Shaping a minibinder against a cyclophilin-like protein

The target is a cyclophilin-like domain-containing protein from Burkholderiaceae. The site spans its N-terminal helix and a patch of strands and loops, and the binder is a three-helix design of 86 residues. All structures and changes in binding here come from computation, not experiment.

Target sequence: MSVREFTRGLLLVAMLSLTFARTSAAGGETQSISAQTSSGGAGASGQMKIKVNVAGKELQATLADNPTARDFAALLPIRVSMDDLFGREKAGSLPRAISTGGPSSDVYQVGDIGYWSPRHDIAIYYRQDGEKIPSPGIIKIGDFDSGVAALNVPGSVEVSIKRVE

Starting binder: MKEELIERVRKIFDELRKGAFGLGLSEEDYRELLQAIRHAPKFVNFLEKLDMPEEAKQELAVDIRDFYRELTRELERAERERRERQ

In silico complex, binder last:
Amino acid sequence: MSVREFTRGLLLVAMLSLTFARTSAAGGETQSISAQTSSGGAGASGQMKIKVNVAGKELQATLADNPTARDFAALLPIRVSMDDLFGREKAGSLPRAISTGGPSSDVYQVGDIGYWSPRHDIAIYYRQDGEKIPSPGIIKIGDFDSGVAALNVPGSVEVSIKRVE
Amino acid sequence: MKEELIERVRKIFDELRKGAFGLGLSEEDYRELLQAIRHAPKFVNFLEKLDMPEEAKQELAVDIRDFYRELTRELERAERERRERQ
């Protein structure tokens, strides 16, 4: 059995498993309504700003007001290699685990910065695919003021993050 | 039965990971795998509806994210090698 045939065989089994699960879940197309509100209208004024440099472009984000976001801020400045996940987010590991004291959520909005505690990752969501975030969810630590679409590029990116003085 | 389904799915992903990283796959092979697994969040969302231990659901979600990352890194390596030959 060639490498290609073996890989394609395993891929086919995974595809059938994923397809079967989707069929069983039926009617999920309307699910995209589930949450999408809000952070755009939230006026989180007076909160700490951070600069996020990616691909030579400098973007600004606003940190959330919770223990997890404060612990994240204490790590700054940092440089993180961020991998693409599922064409919806970039994720990269922090130098250490941080507080999980902030509220967890299984939903996200485009522009959100979340903390995924199982791998002590930050995640930046640049595209909404309508799917929930698996257990334990993410803790929102901030959101981009604008420009998060700059992260919609293939593959990994180097991201530098610092506080705004 | 639900626990058996989850374990079977985990074994399938483990076999894919062994095959993907041990077999010298081409750039096109990695793209096909990434395209197939890009829908994994929908499958994980289905699993979240099952009455199963949270630890098992979390372990599967971690495995799927790790696998996707490894595929992406391997694709990037293959693309870099192709460019260096030109």

Substitutions are always in the binder, and each variant is compared with the parent, the best design so far.

1. With E32K, N45I and V62E, the variant is far inferior by the score. In the parent, N45 hydrogen-bonds to target E131 and K132, V62 rests on target P118, and E32 has no steady partner. The variant cannot be placed with confidence, so its contacts are unknown. A charge against the nonpolar proline may be costly, but that is a guess.

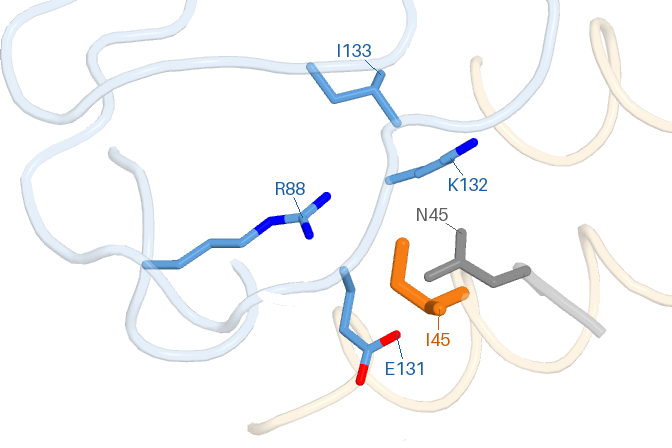
N45I laid onto the parent's pose near target E131 and K132, with the old side chain gray, the new one orange and target residues blue. In every panel, a dashed line is a polar contact in that particular model; the discussion ignores those that don't recur across predictions.

2. F43D with N45H is predicted to impair binding. F43 only grazes target S17, while N45 supplies the hydrogen bonds just described. Again no reliable pose emerges. Aspartate may suit the largely nonpolar target helix poorly, though histidine could equally be responsible. The starting design remains the parent.

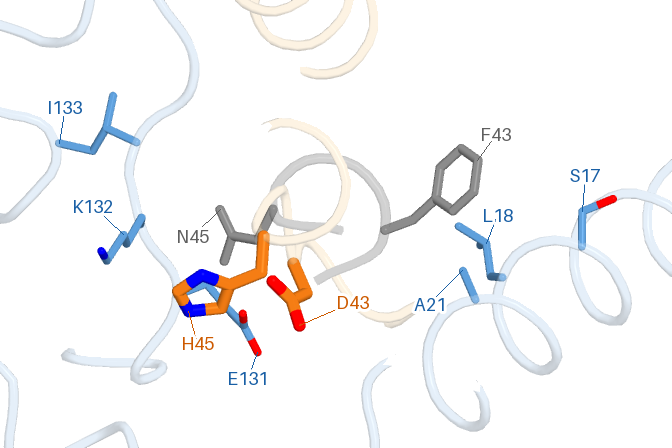
F43D and N45H laid onto the parent's pose, near target S17, E131 and K132.

3. A36D and P41M go in together, and the modelled interface improves. On helix 2, A36 hardly reaches target L11, whereas D36 packs against it and forms a salt bridge with target R8. M41 keeps proline's contact with target F86 and trades R88 and E131 for the target's nonpolar P134. The binder shifts, and either new contact could help. Both substitutions carry forward.

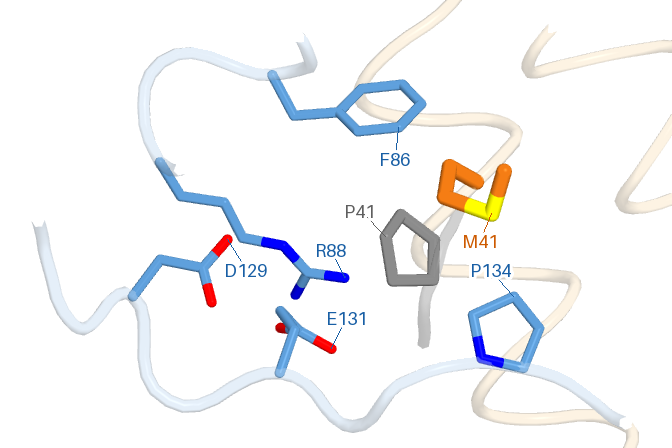
P41M among target F86, R88, E131 and P134.

4. The variant carrying L5I, R38K and Q58I outperforms its parent in silico. I5, on helix 1, extends leucine's contact with target S17 to F20 and A21. K38 keeps arginine's hydrogen bond to the target F86 backbone, despite lying near the target's like-charged R127. On helix 3, I58 meets target P118, S135 and P136 just as glutamine did, but a hydrocarbon plausibly suits those proline rings better. The pose moves again, and all three are kept.

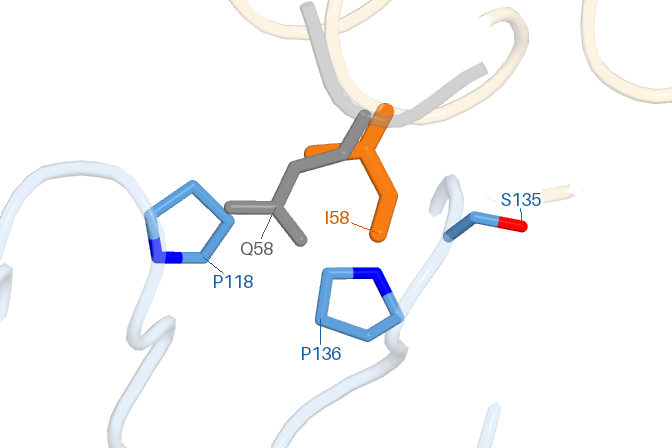
Q58I beside target P118, S135 and P136.

5. Combining V44A, N45V and E59Q gives what is expected to be a stronger binder. V45 gives up asparagine's hydrogen bond to the target K132 backbone and packs on target K132 and P134, suggesting that compact nonpolar contact can serve here instead. A44 loses a faint touch on target L18, and position 59 has no steady contact either way. This becomes the parent.

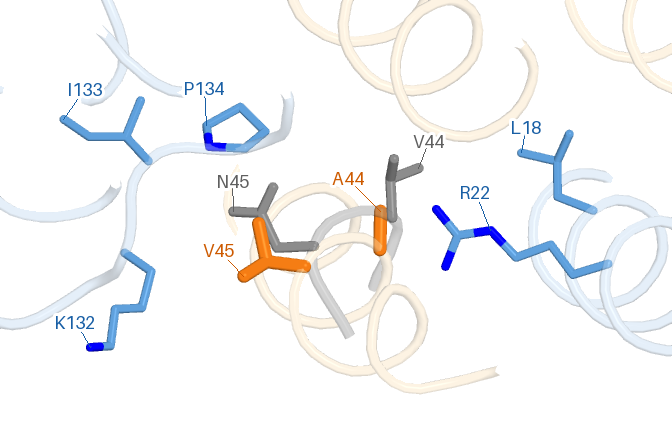
N45V and V44A, with target L18, K132 and P134.

6. I37L plus D63Y is superior by the score, and both are retained. Leucine lies against target L11 as isoleucine did, and binder F13 regains a contact with that residue. Neither D63 nor Y63 steadily engages the target. A better fit around target L11 is possible, but the contacts explain little.

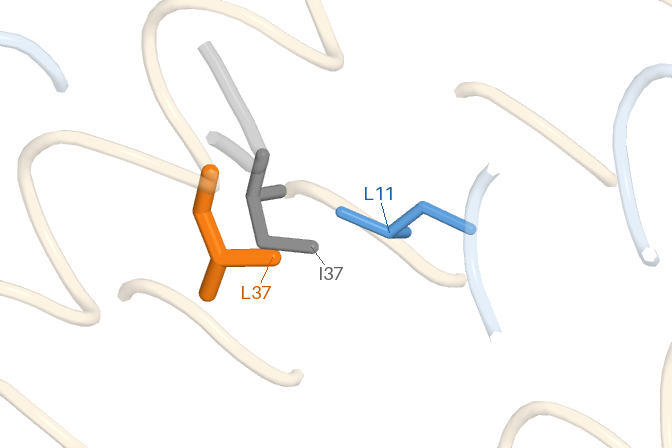
I37L next to target L11.

7. With I12K, K42A and F43S, the modelled interface deteriorates. I12 covers target V13 and A14, while lysine holds only V13. A42 gives up the salt bridge to target E131, and S43 scarcely reaches target M15, where phenylalanine had settled. Each substitution removes a well-matched contact, so any could contribute. The parent stands.

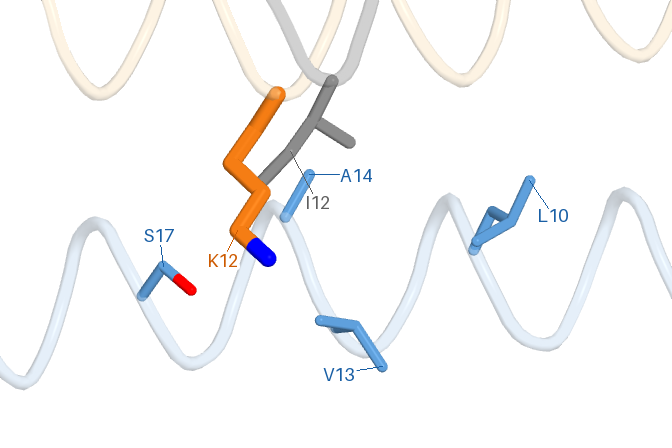
I12K facing target L10, V13, A14 and S17.

8. Q35E and K42R leave predicted binding about the same. Position 35 has no lasting contact with either side chain, and R42 reproduces lysine's salt bridge to target E131. Either positive residue seems to serve there. Neither substitution is adopted.

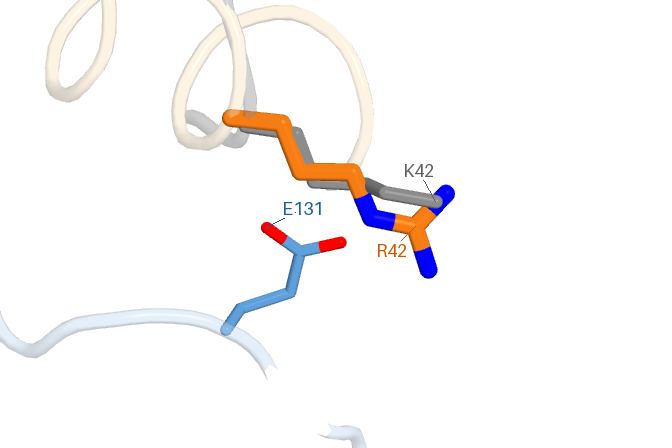
K42R beside target E131.

9. Restoring starting residues through I5L, D36A, M41P and I58Q is predicted to impair binding severely. L5 loses target A21, and A36 forfeits salt bridges to target R4 and R8. P41 swaps target P134 for R88 and E131, while Q58 lets go of target P118. The binder shifts, shedding further helix 1 contacts. The four parent residues appear important as a group, and they stay.

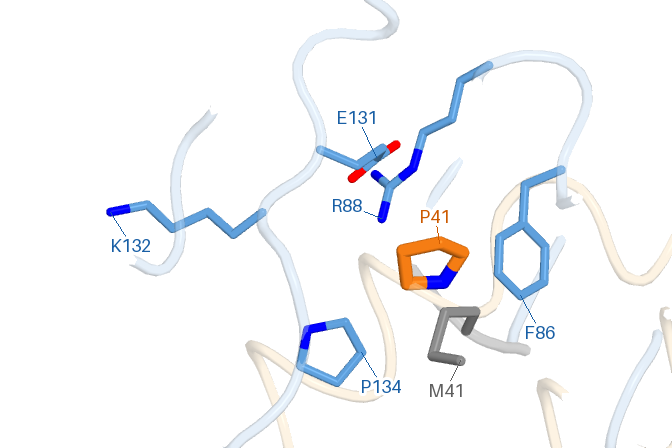
M41P with the parent laid onto the new pose, near target F86, R88, E131 and P134.

10. The set V45N, I58Q, D66G and R73K underperforms in silico. N45 recovers its hydrogen bond to the target K132 backbone but loses valine's packing, and Q58 again misses target P118. G66 drops a salt bridge to target R119, and glycine also tends to loosen helices. K73 still pairs with target D83, so the other three are likelier causes. The parent is unchanged.

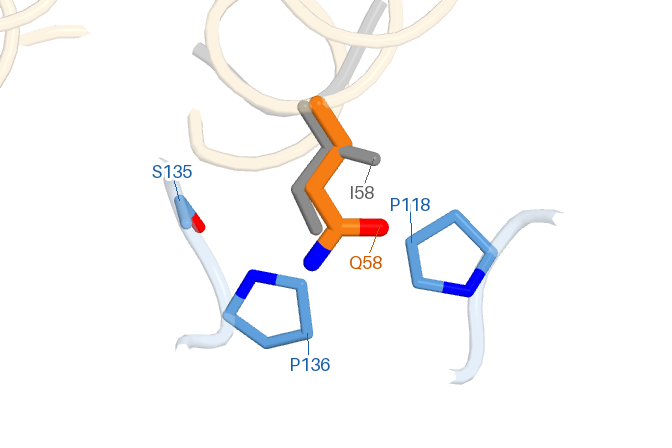
I58Q near target P118, S135 and P136.

11. L47M together with E48A is expected to be a weaker binder. L47 sits against target M15, whereas methionine merely brushes target L18 and T19. E48 packs on target P134 and hydrogen-bonds to both backbone and side chain of target S135, and alanine keeps none of this. Either loss could account for the result, and the variant is set aside.

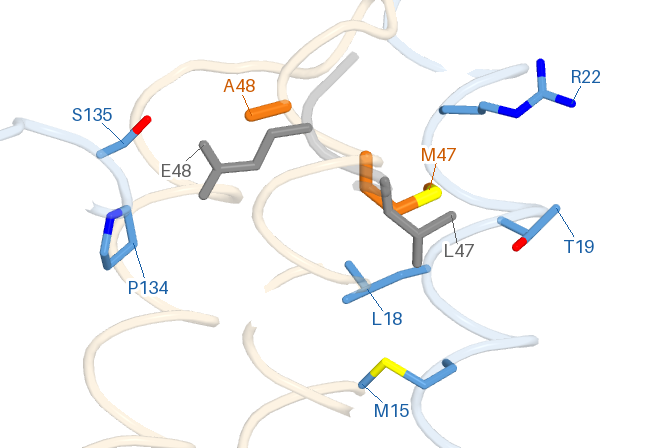
E48A and L47M, with target M15, L18, T19, P134 and S135.

12. V9I, L25P, Y30I and V62A are jointly predicted to improve binding. The partners stay the same: target L18 for position 9, target V3 for the loop position 25, target W116 for position 62, and none for position 30. Proline might stiffen the loop, or alanine might sit more easily against the bulky tryptophan, but the contacts do not reveal the cause. All four carry forward.

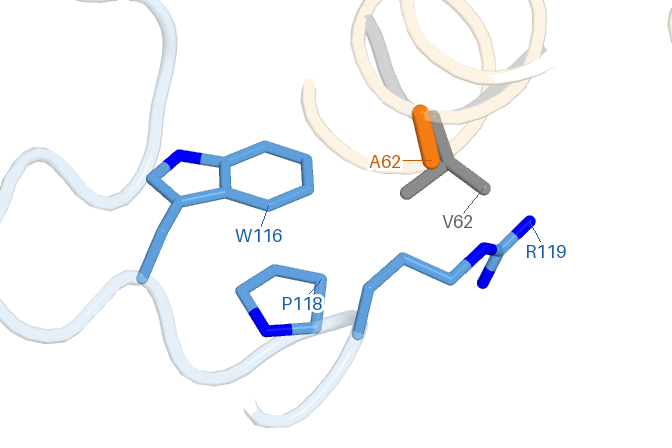
V62A beside target W116, P118 and R119.

13. With E15D and D29E, the modelled interface is essentially unchanged. E15 skims target F6 and L10, and the shorter D15 skims only F6. Position 29 just reaches target V3 in both forms. Both swaps preserve charge at the fringe of the interface, which probably explains the small effect. The parent is retained.

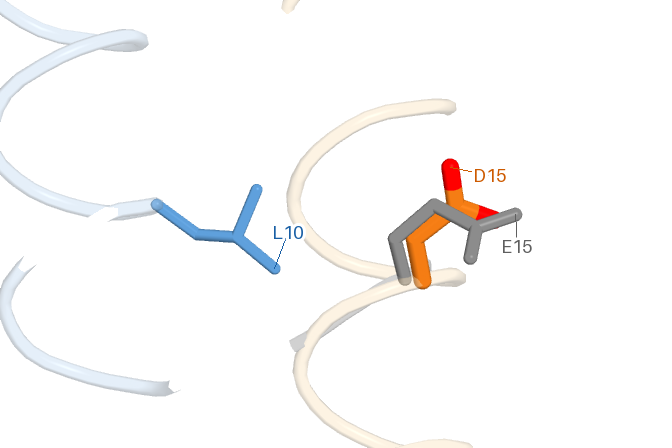
E15D near target L10.

14. G19V paired with R73K performs on a par with the parent in silico. Valine turns a glancing touch on target F6 into real packing, though binder L16 and L37 lose contacts with the target helix. K73 preserves the salt bridge to target D83 without arginine's packing. Gains and losses may cancel, and neither substitution is kept.

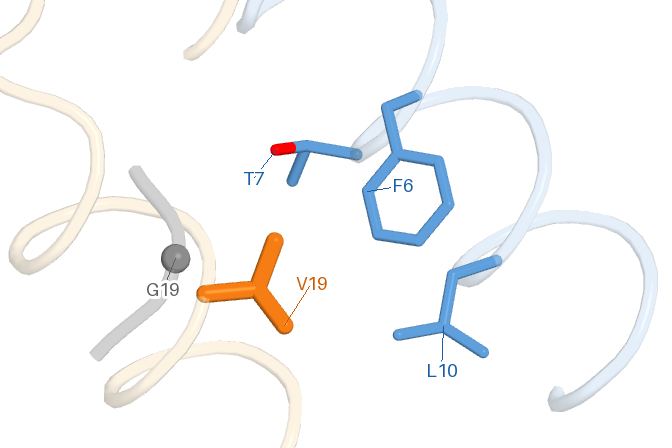
G19V alongside target F6, T7 and L10.

15. Introducing I5V, V45E and R73E makes the modelled interface deteriorate sharply. V5 still meets target A21. E45, however, loses target P134 and brings a negative charge close to target E131, while E73 faces target D83 where arginine formed a salt bridge. Repulsion at these two spots is the likeliest explanation, although neither is tested alone.

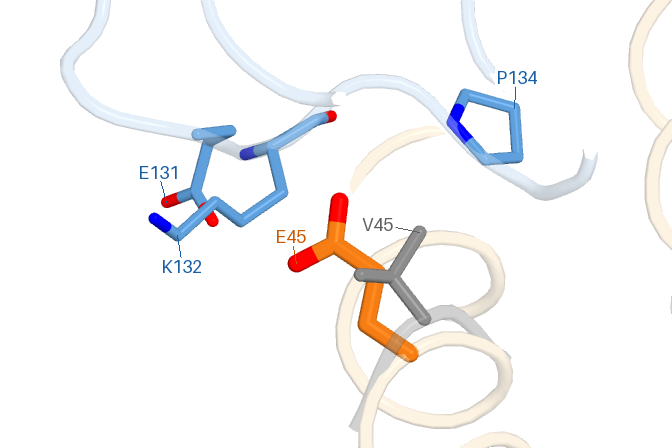
V45E among target E131, K132 and P134.

The best design overall is variant 12, which accumulates the substitutions from variants 3, 4, 5, 6 and 12. It is far superior to the start by the score, and its interface is predicted with confidence.

Final binder: MKEEIIERIRKIFDELRKGAFGLGPSEEDIRELLQDLKHAMKFAVFLEKLDMPEEAKIQLAAYIRDFYRELTRELERAERERRERQ

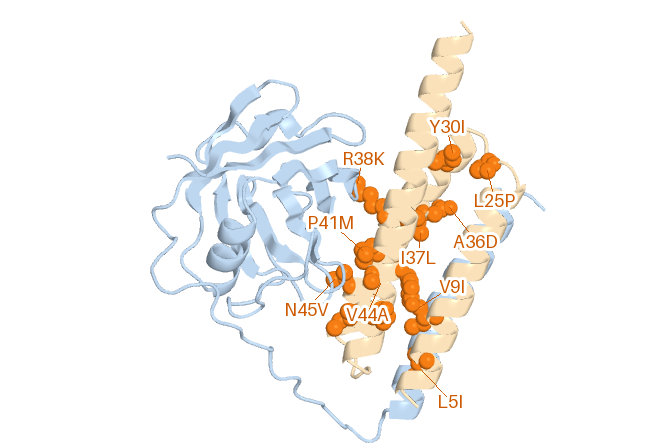
The final complex, with the target pale blue, the binder pale orange and side chains that differ from the start as orange spheres.

What does this target want? Because substitutions came in groups, the evidence for any single position is indirect. Along the target helix, the predictions favor nonpolar side chains at binder positions 5, 9, 12, 13, 16, 37, 43 and 47, with acidic E32 and D36 meeting target R4 and R8. Around target F86, P118 and P134, they favor hydrophobic M41, V45 and I58, with a small A62 against target W116.

The favored designs also match charges: lysine or arginine at binder 42 and 73 for target E131 and D83, D66 for target R119, and E48 for hydrogen bonds to target S135. Binder R65 and R69, never varied, pair with the target's acidic D83, E89 and D121. The predictions argue against acids at binder 45 and 73, polar replacements at 12, 43 and 58, and stripping the side chains from 42, 48 or 66.